# Editing a minibinder against an antibiotic biosynthesis monooxygenase

The target is an antibiotic biosynthesis monooxygenase from Roseobacteraceae.

Target sequence: MILEIVRITVKEGTGDAFVQAMDEAMPLFKATEGCHGIEVLRSFEHPRHYFCLVKWDDVEAHTEKFQKSPDYKKLFNLIGATIEGEIETSHCEFLLRST

Starting binder sequence: DEERYSINYMIFLAFQYEDEAEELAETGGDLEEVRKDIEELRRLYIEAKEAAAAGNPEARRKYIKLFLKLEKKIDEFIERLKEQ

Predicted structure:
């Protein structure tokens, strides 16, 4: 199991629309084989910065299944108008965890 | 420079262009080239994100060039359908 971490900057005034679009997108992630959940976070320090945390079986569940599916296009159709600038993506392994 | 849009906005536009072309084309025959270009653009988008993080501008330039070519193809395709 790995964590995909995505940082997204949204256009000024579009934060609520982005959150609503991501809520509508949740079923797309849930339907993808090897997806174990998604969380959407908003930065306190930078209110236009959002983080999407997605748990996958492996990197290929994201890159070979989700990104190559029709649902990837549907995701961009939902959120694309709200995005400003670059999207930063990283695939991370879990090394340490404290309860 | 020639980057009027971020690469993230470009892939969004490319998907919108594909949808528009599909809605207008009732036979769908000419869409095969558009779909191939979209698949290649999707692949280059992923490489361009990694290249931006690693500082490789070549993948980004290839992506932008393909996007501009695709945009022109879609404009010409839609215009042809409107003349029918």

All structures and outcomes here come from computation, and no affinity has been measured.

## Phenylalanine 12 to leucine, glutamate 22 to alanine, arginine 42 to tyrosine

In the binder's first helix, Phe12 packs against target Phe76, Asn77, Gly80 and Ala81, while Glu22 grazes target Lys73. Arg42, in the second helix, hydrogen-bonds to the target backbone at Gln67 and Ser69 and rests on Tyr72.

The variant underperforms in silico, so the starting sequence remains the working design. The complex cannot be modelled reliably. Losing either the aromatic ring or arginine's hydrogen bonds could be responsible.

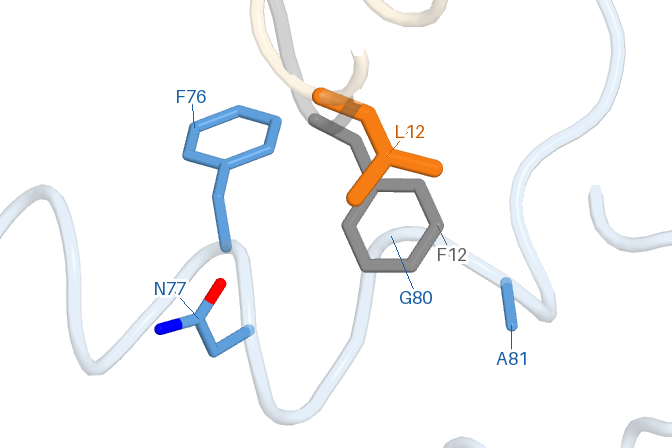
Phenylalanine 12 to leucine beside target Phe76, Asn77, Gly80 and Ala81, with the old side chain gray, the new one orange and target residues blue. The close-ups each come from a single predicted structure, whose polar contacts are dashed; the text counts only contacts that most of the models share.

## Isoleucine 11 to leucine, phenylalanine 12 to tyrosine, lysine 49 to glutamine

Binder Ile11 lies against target Phe76, next to Phe12 on its helical patch. Lys49, in the second helix, hydrogen-bonds to target Thr89.

Predicted binding is improved, and all three edits enter the working design. Leu11 and Tyr12 keep their predecessors' partners, while Gln49 only brushes target Ile87 and Thr89. The conservative replacements may fit the surface better, but no single edit can take the credit.

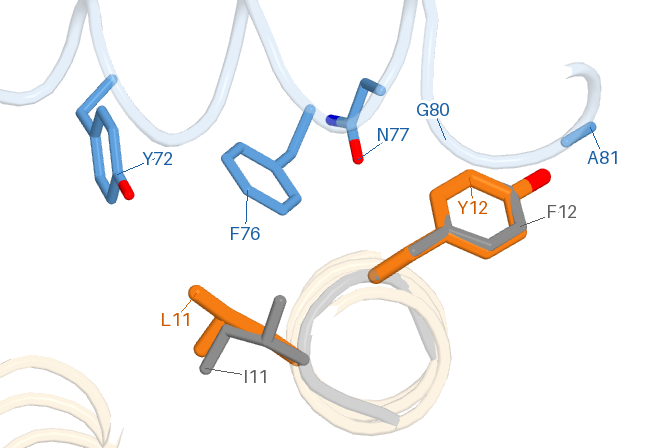
Phenylalanine 12 to tyrosine and isoleucine 11 to leucine, with target Tyr72, Phe76, Asn77, Gly80 and Ala81.

## Asparagine 8 to proline

Near the start of the first helix, binder Asn8 hydrogen-bonds to the backbone of target Gly85 and packs on Ile87.

The edit brings a predicted gain and is kept. Pro8 gives up the hydrogen bond but nestles against Ile83, Glu86 and Ile87 in a target loop. Proline is well tolerated in a helix's first turn, and its compact, nonpolar ring probably suits the isoleucines.

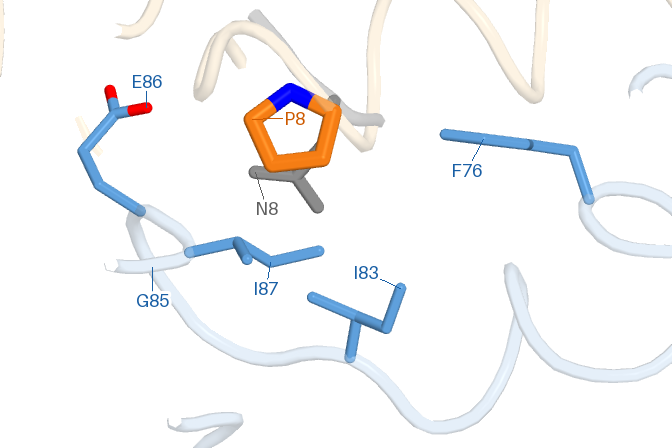
Asparagine 8 to proline, with target Phe76, Ile83, Gly85, Glu86 and Ile87.

## Proline 8 to glutamate, leucine 11 to valine, isoleucine 46 to serine

Binder Pro8 sits against the target loop, Leu11 against target Phe76, and Ile46, in the second helix, against target Gln67.

Predicted affinity falls sharply, and the edits are discarded. No dependable binding arrangement emerges. Glutamate would bring a negative charge near target Glu86, while valine and serine offer less packing surface, so any of the three could contribute.

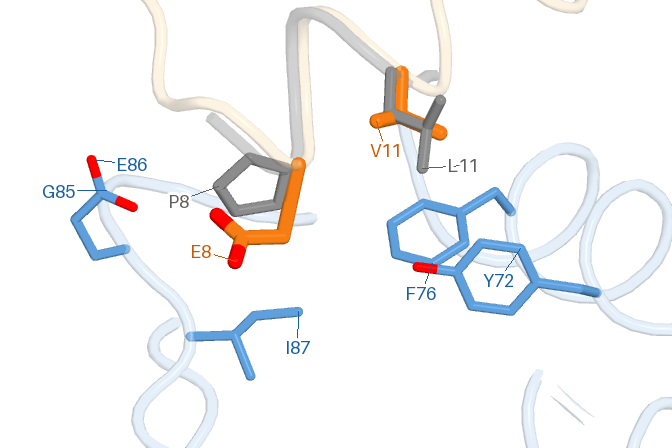
Proline 8 to glutamate and leucine 11 to valine, with target Tyr72, Phe76, Gly85, Glu86 and Ile87.

## Serine 6 to threonine, proline 8 to glutamine

Binder Ser6, just before the first helix, touches target Gly85 and hydrogen-bonds to its backbone. Pro8 meets target Ile83, Glu86 and Ile87.

The result is a large predicted loss, leaving the working design as it is. The binder's placement becomes uncertain. Like glutamate, glutamine may be too long and polar for position 8, although threonine's extra methyl group could also crowd the loop.

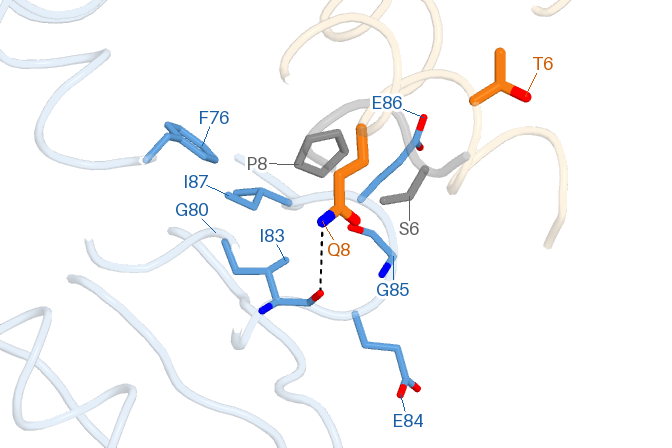
Proline 8 to glutamine and serine 6 to threonine, with target Phe76, Gly80 and the stretch from Ile83 to Ile87.

## Tyrosine 9 to arginine, glutamine 16 to isoleucine, glutamate 18 to serine

Along the binder's first helix, Tyr9 lightly touches target Lys11 and Gly80, Gln16 hydrogen-bonds to target Asn77, and Glu18 forms a salt bridge with target Lys73.

Predicted binding is much weaker, and the variant is set aside without a trustworthy model of the complex. Isoleucine cannot supply the hydrogen bond, serine cannot supply the salt bridge, and arginine might repel target Lys11. These effects cannot be separated here.

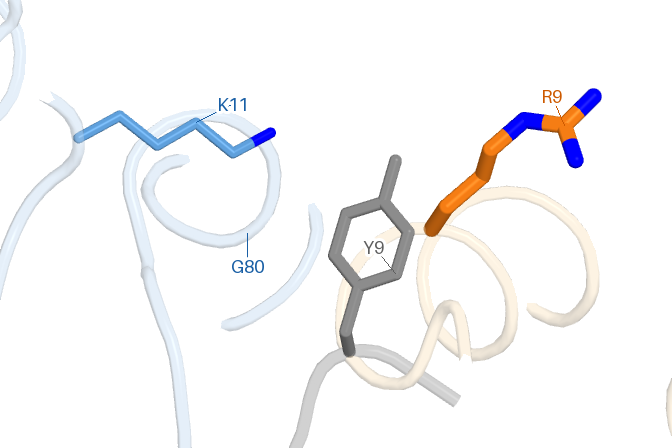
Tyrosine 9 to arginine near target Lys11 and Gly80, with the variant laid onto the earlier design's pose.

## Leucine 11 to tyrosine

Binder Leu11 makes a hydrophobic contact with the ring of target Phe76.

This variant underperforms badly in silico, so leucine stays. The prediction no longer settles on a credible complex. Since isoleucine and leucine both fit here, tyrosine's larger, rigid ring and polar hydroxyl are probably hard to accommodate.

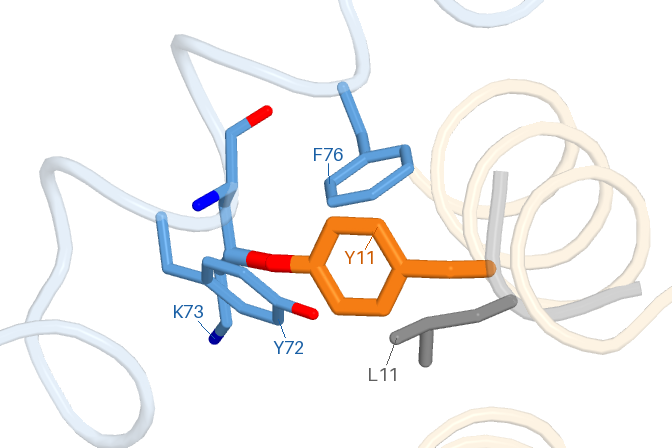
Leucine 11 to tyrosine, with target Tyr72, Lys73 and Phe76.

## Aspartate 19 to phenylalanine

From the first helix, binder Asp19 forms a salt bridge with target Lys73 and a hydrogen bond with Asn77.

Predicted binding is greatly reduced, and aspartate is retained. Phe19 finds no lasting partner, and binder Arg42 also loses its bond to the backbone of target Ser69. This polar part of the target helix appears to need a carboxylate's charge and hydrogen bonding, which a nonpolar ring cannot provide.

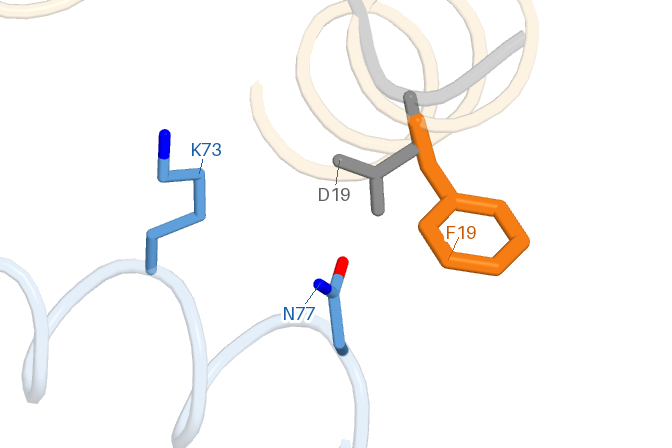
Aspartate 19 to phenylalanine, with target Lys73 and Asn77.

## Glutamate 18 to tyrosine

Binder Glu18 joins its neighbour Asp19 in pairing with target Lys73.

Predicted affinity falls, and the edit is dropped. Tyr18 makes no consistent contact, and the hydrogen bond from binder Gln16 to target Asn77 disappears. The missing negative charge is the likely cause, though the milder loss suggests that this position matters less than position 19.

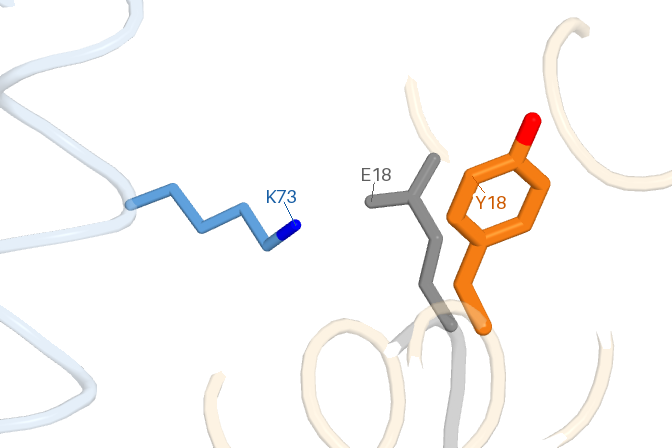
Glutamate 18 to tyrosine, with target Lys73.

## Glutamate 3 to aspartate, tyrosine 12 to asparagine, arginine 42 to lysine

Binder Glu3, in the opening loop, lies near the similarly charged target Glu84. Tyr12 covers target Phe76, Asn77, Gly80 and Ala81, and Arg42 hydrogen-bonds with target Gln67 and Ser69.

A steep predicted loss rules the variant out, and its position on the target is unresolved. Aspartate keeps the like charge, asparagine removes the broad ring, and lysine lacks arginine's spread of hydrogen-bond donors. The latter two edits seem the likelier causes.

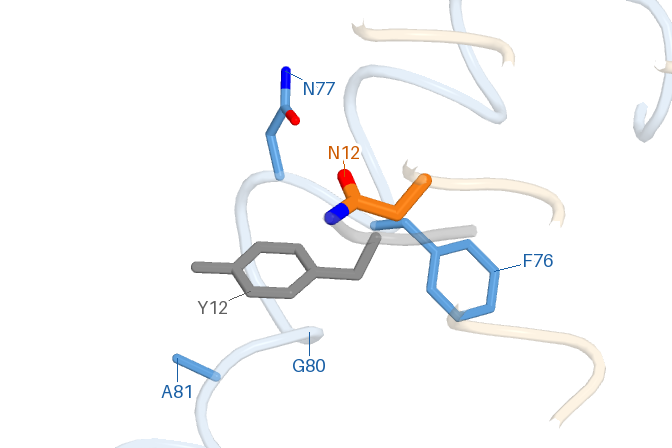
Tyrosine 12 to asparagine, with target Phe76, Asn77, Gly80 and Ala81.

## Tyrosine 9 to aspartate

Binder Tyr9 has only glancing contact with target Lys11 and Gly80.

Predicted binding is far weaker, so tyrosine remains. Asp9 forms no stable contact, even with target Lys11. Across the second helix, binder Arg42 loses its bond to target Ser69, Tyr45 leaves target Phe76, and Ile46 leaves target Gln67. Tyr9's own contacts hardly explain this. Its ring may support the binder's fold or orientation, which would also fit the loss in the variant carrying arginine here.

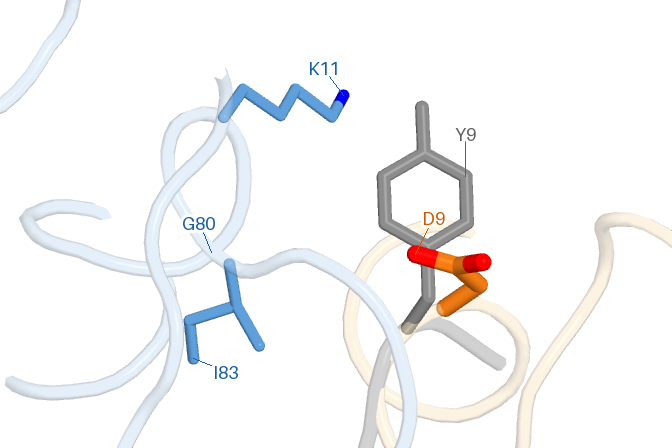
Tyrosine 9 to aspartate, with target Lys11, Gly80 and Ile83.

## Aspartate 1 to glycine, glutamate 39 to asparagine

Neither Asp1, at the binder's amino terminus, nor Glu39, in its second helix, regularly touches the target.

The variant outperforms in silico and becomes the working design. The new residues also stay clear of the target, and binder Gln16 loses its hydrogen bond to target Asn77, so contacts do not explain the gain. Removing negative charge may help near an acidic target, but that is speculation.

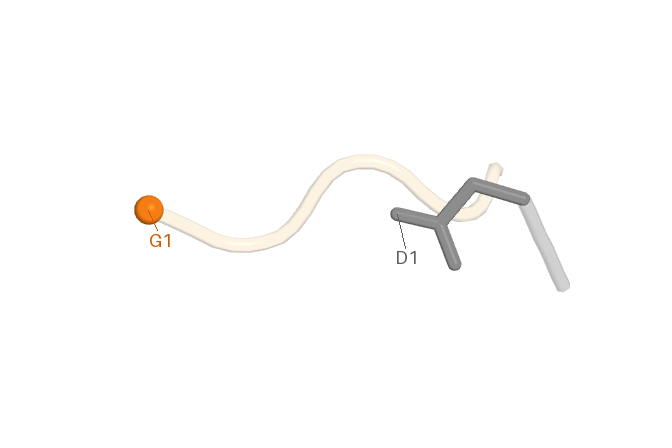
Aspartate 1 to glycine, with the old binder laid onto the new pose and no target residue close enough to draw.

## Alanine 59 to lysine

Binder Ala59 sits in the third helix and has no persistent contact with the target.

Predicted affinity rises, and the edit is carried forward. Lys59 does not engage the target either. However, binder Gln16 regains its bond to target Asn77, while Arg42 gains a hydrogen bond to the backbone of target Gln67 and packs on Lys68. The benefit seems indirect, perhaps arising through overall charge or a small shift in seating.

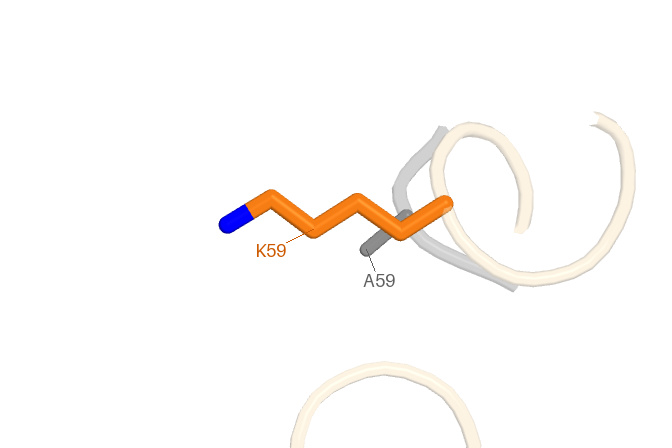
Alanine 59 to lysine, with no target residue close enough to draw.

## Tyrosine 12 to asparagine, leucine 13 to isoleucine

Binder Tyr12 spans target Phe76, Asn77, Gly80 and Ala81, whereas the adjacent Leu13 has no steady partner on the target.

Predicted binding is severely reduced, and neither edit is adopted. No convincing complex is obtained. Every variant lacking a ring at position 12 has lost ground, suggesting that the flat surface around target Gly80 and Ala81 needs broad cover. Each also carries other edits, and here the branched isoleucine could strain the helix.

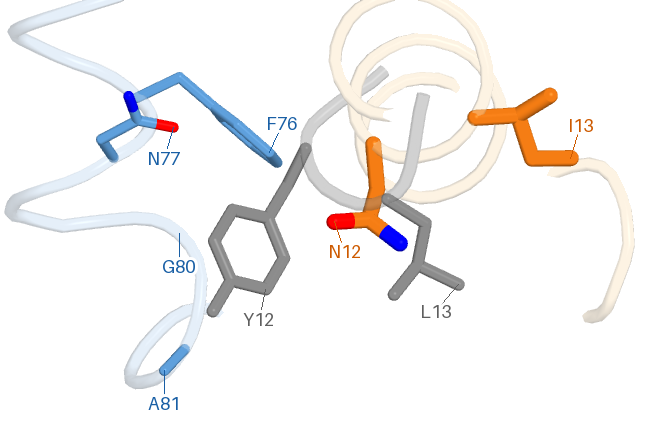
Tyrosine 12 to asparagine and leucine 13 to isoleucine, with target Phe76, Asn77, Gly80 and Ala81.

## Arginine 42 to histidine, alanine 53 to glycine

Binder Arg42 hydrogen-bonds with target Gln67 and Ser69 and packs on Lys68. Further along the second helix, Ala53 skims target Glu86, Ile87 and Glu88.

The pair gives a large predicted loss and is rejected. His42 bonds to the backbone of target Gln67 and touches Tyr72 but misses Ser69, while Gly53 makes no sustained contact. Binder Pro8 also loses target Ile83, and Gln49 loses its packing and hydrogen bond with target Ile87. Histidine may lack the necessary reach, and glycine may loosen the helix.

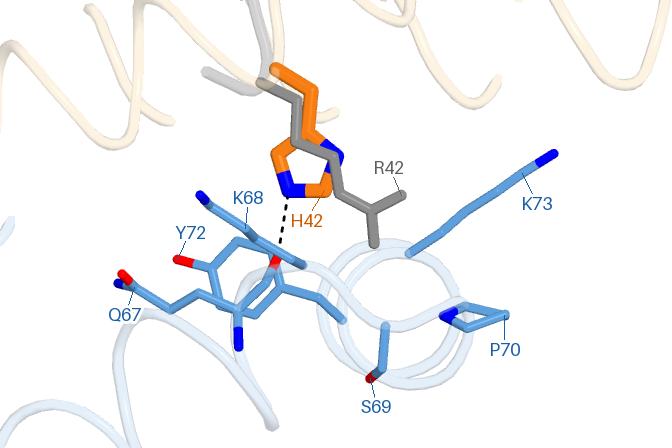
Arginine 42 to histidine, with target Gln67, Lys68, Ser69, Pro70, Tyr72 and Lys73.

## Alanine 52 to glycine

Binder Ala52, late in the second helix, rests its methyl group on target Glu86.

Predicted binding is weaker, so alanine is kept. Gly52 loses that contact. Binder Ile46 picks up target Lys68, but Pro8 leaves target Ile83, Arg42's backbone bond to target Gln67 breaks, and Gln49 loses its bond to target Ile87. The methyl group probably provides both close packing and helix stability.

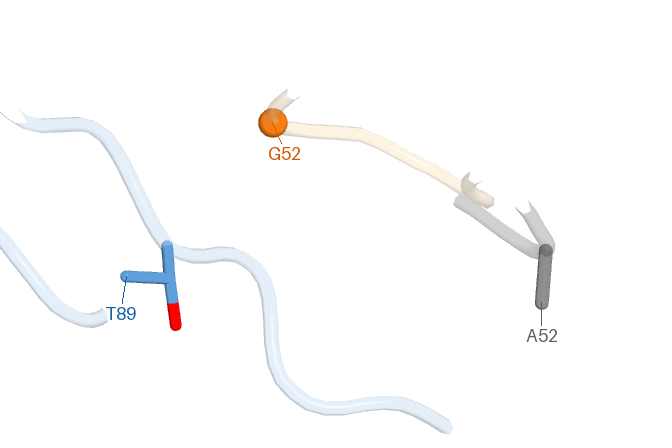
Alanine 52 to glycine near target Thr89, with the old binder laid onto the new pose.

## The resulting design

The best design overall is the one reached with alanine 59 to lysine. It also carries Gly1, Pro8, Leu11, Tyr12, Asn39 and Gln49. Its predicted binding is far stronger than that of the starting design, and its interface is modelled with confidence.

Final binder sequence: GEERYSIPYMLYLAFQYEDEAEELAETGGDLEEVRKDINELRRLYIEAQEAAAAGNPEKRRKYIKLFLKLEKKIDEFIERLKEQ

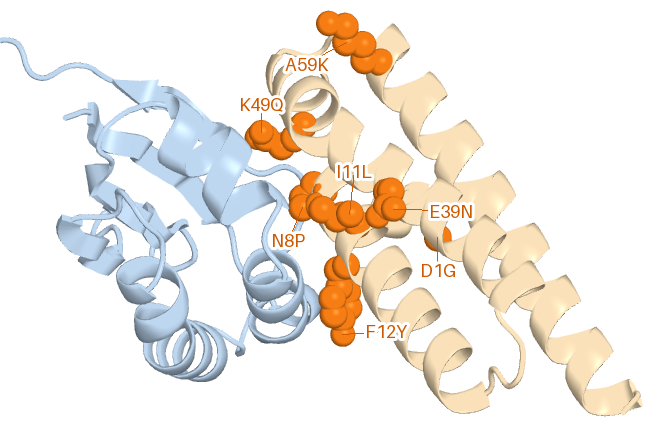
The whole final complex, with the target pale blue, the binder pale orange and side chains that differ from the start shown as orange spheres.

## What this target wants from a binder

The predictions favor a nonpolar centre around target Phe76, supplied by binder Leu11, Tyr12, Phe15 and Tyr45. Position 11 suits a medium aliphatic side chain, and position 12 appears to need an aromatic ring. Beside this patch, acidic residues at binder positions 18 and especially 19 pair with target Lys73, while binder Gln16 and Asp19 hydrogen-bond to target Asn77.

At the target loop from Ile83 to Ile87, the models favor a close fit from binder Ser6, Ile7, Pro8 and Ala52, with Gln49 bonding to the loop's backbone. Around target Gln67 and Ser69, they favor the long hydrogen-bond donor Arg42, with binder Ile46 packing alongside, although neither position was edited alone.

The predictions argue against tyrosine at binder position 11, aromatic rings in place of the acids at 18 and 19, aspartate in place of Tyr9, and glycine at 52. With less certainty, they also disfavor long polar side chains at 8, smaller residues at 12 and replacements for Arg42.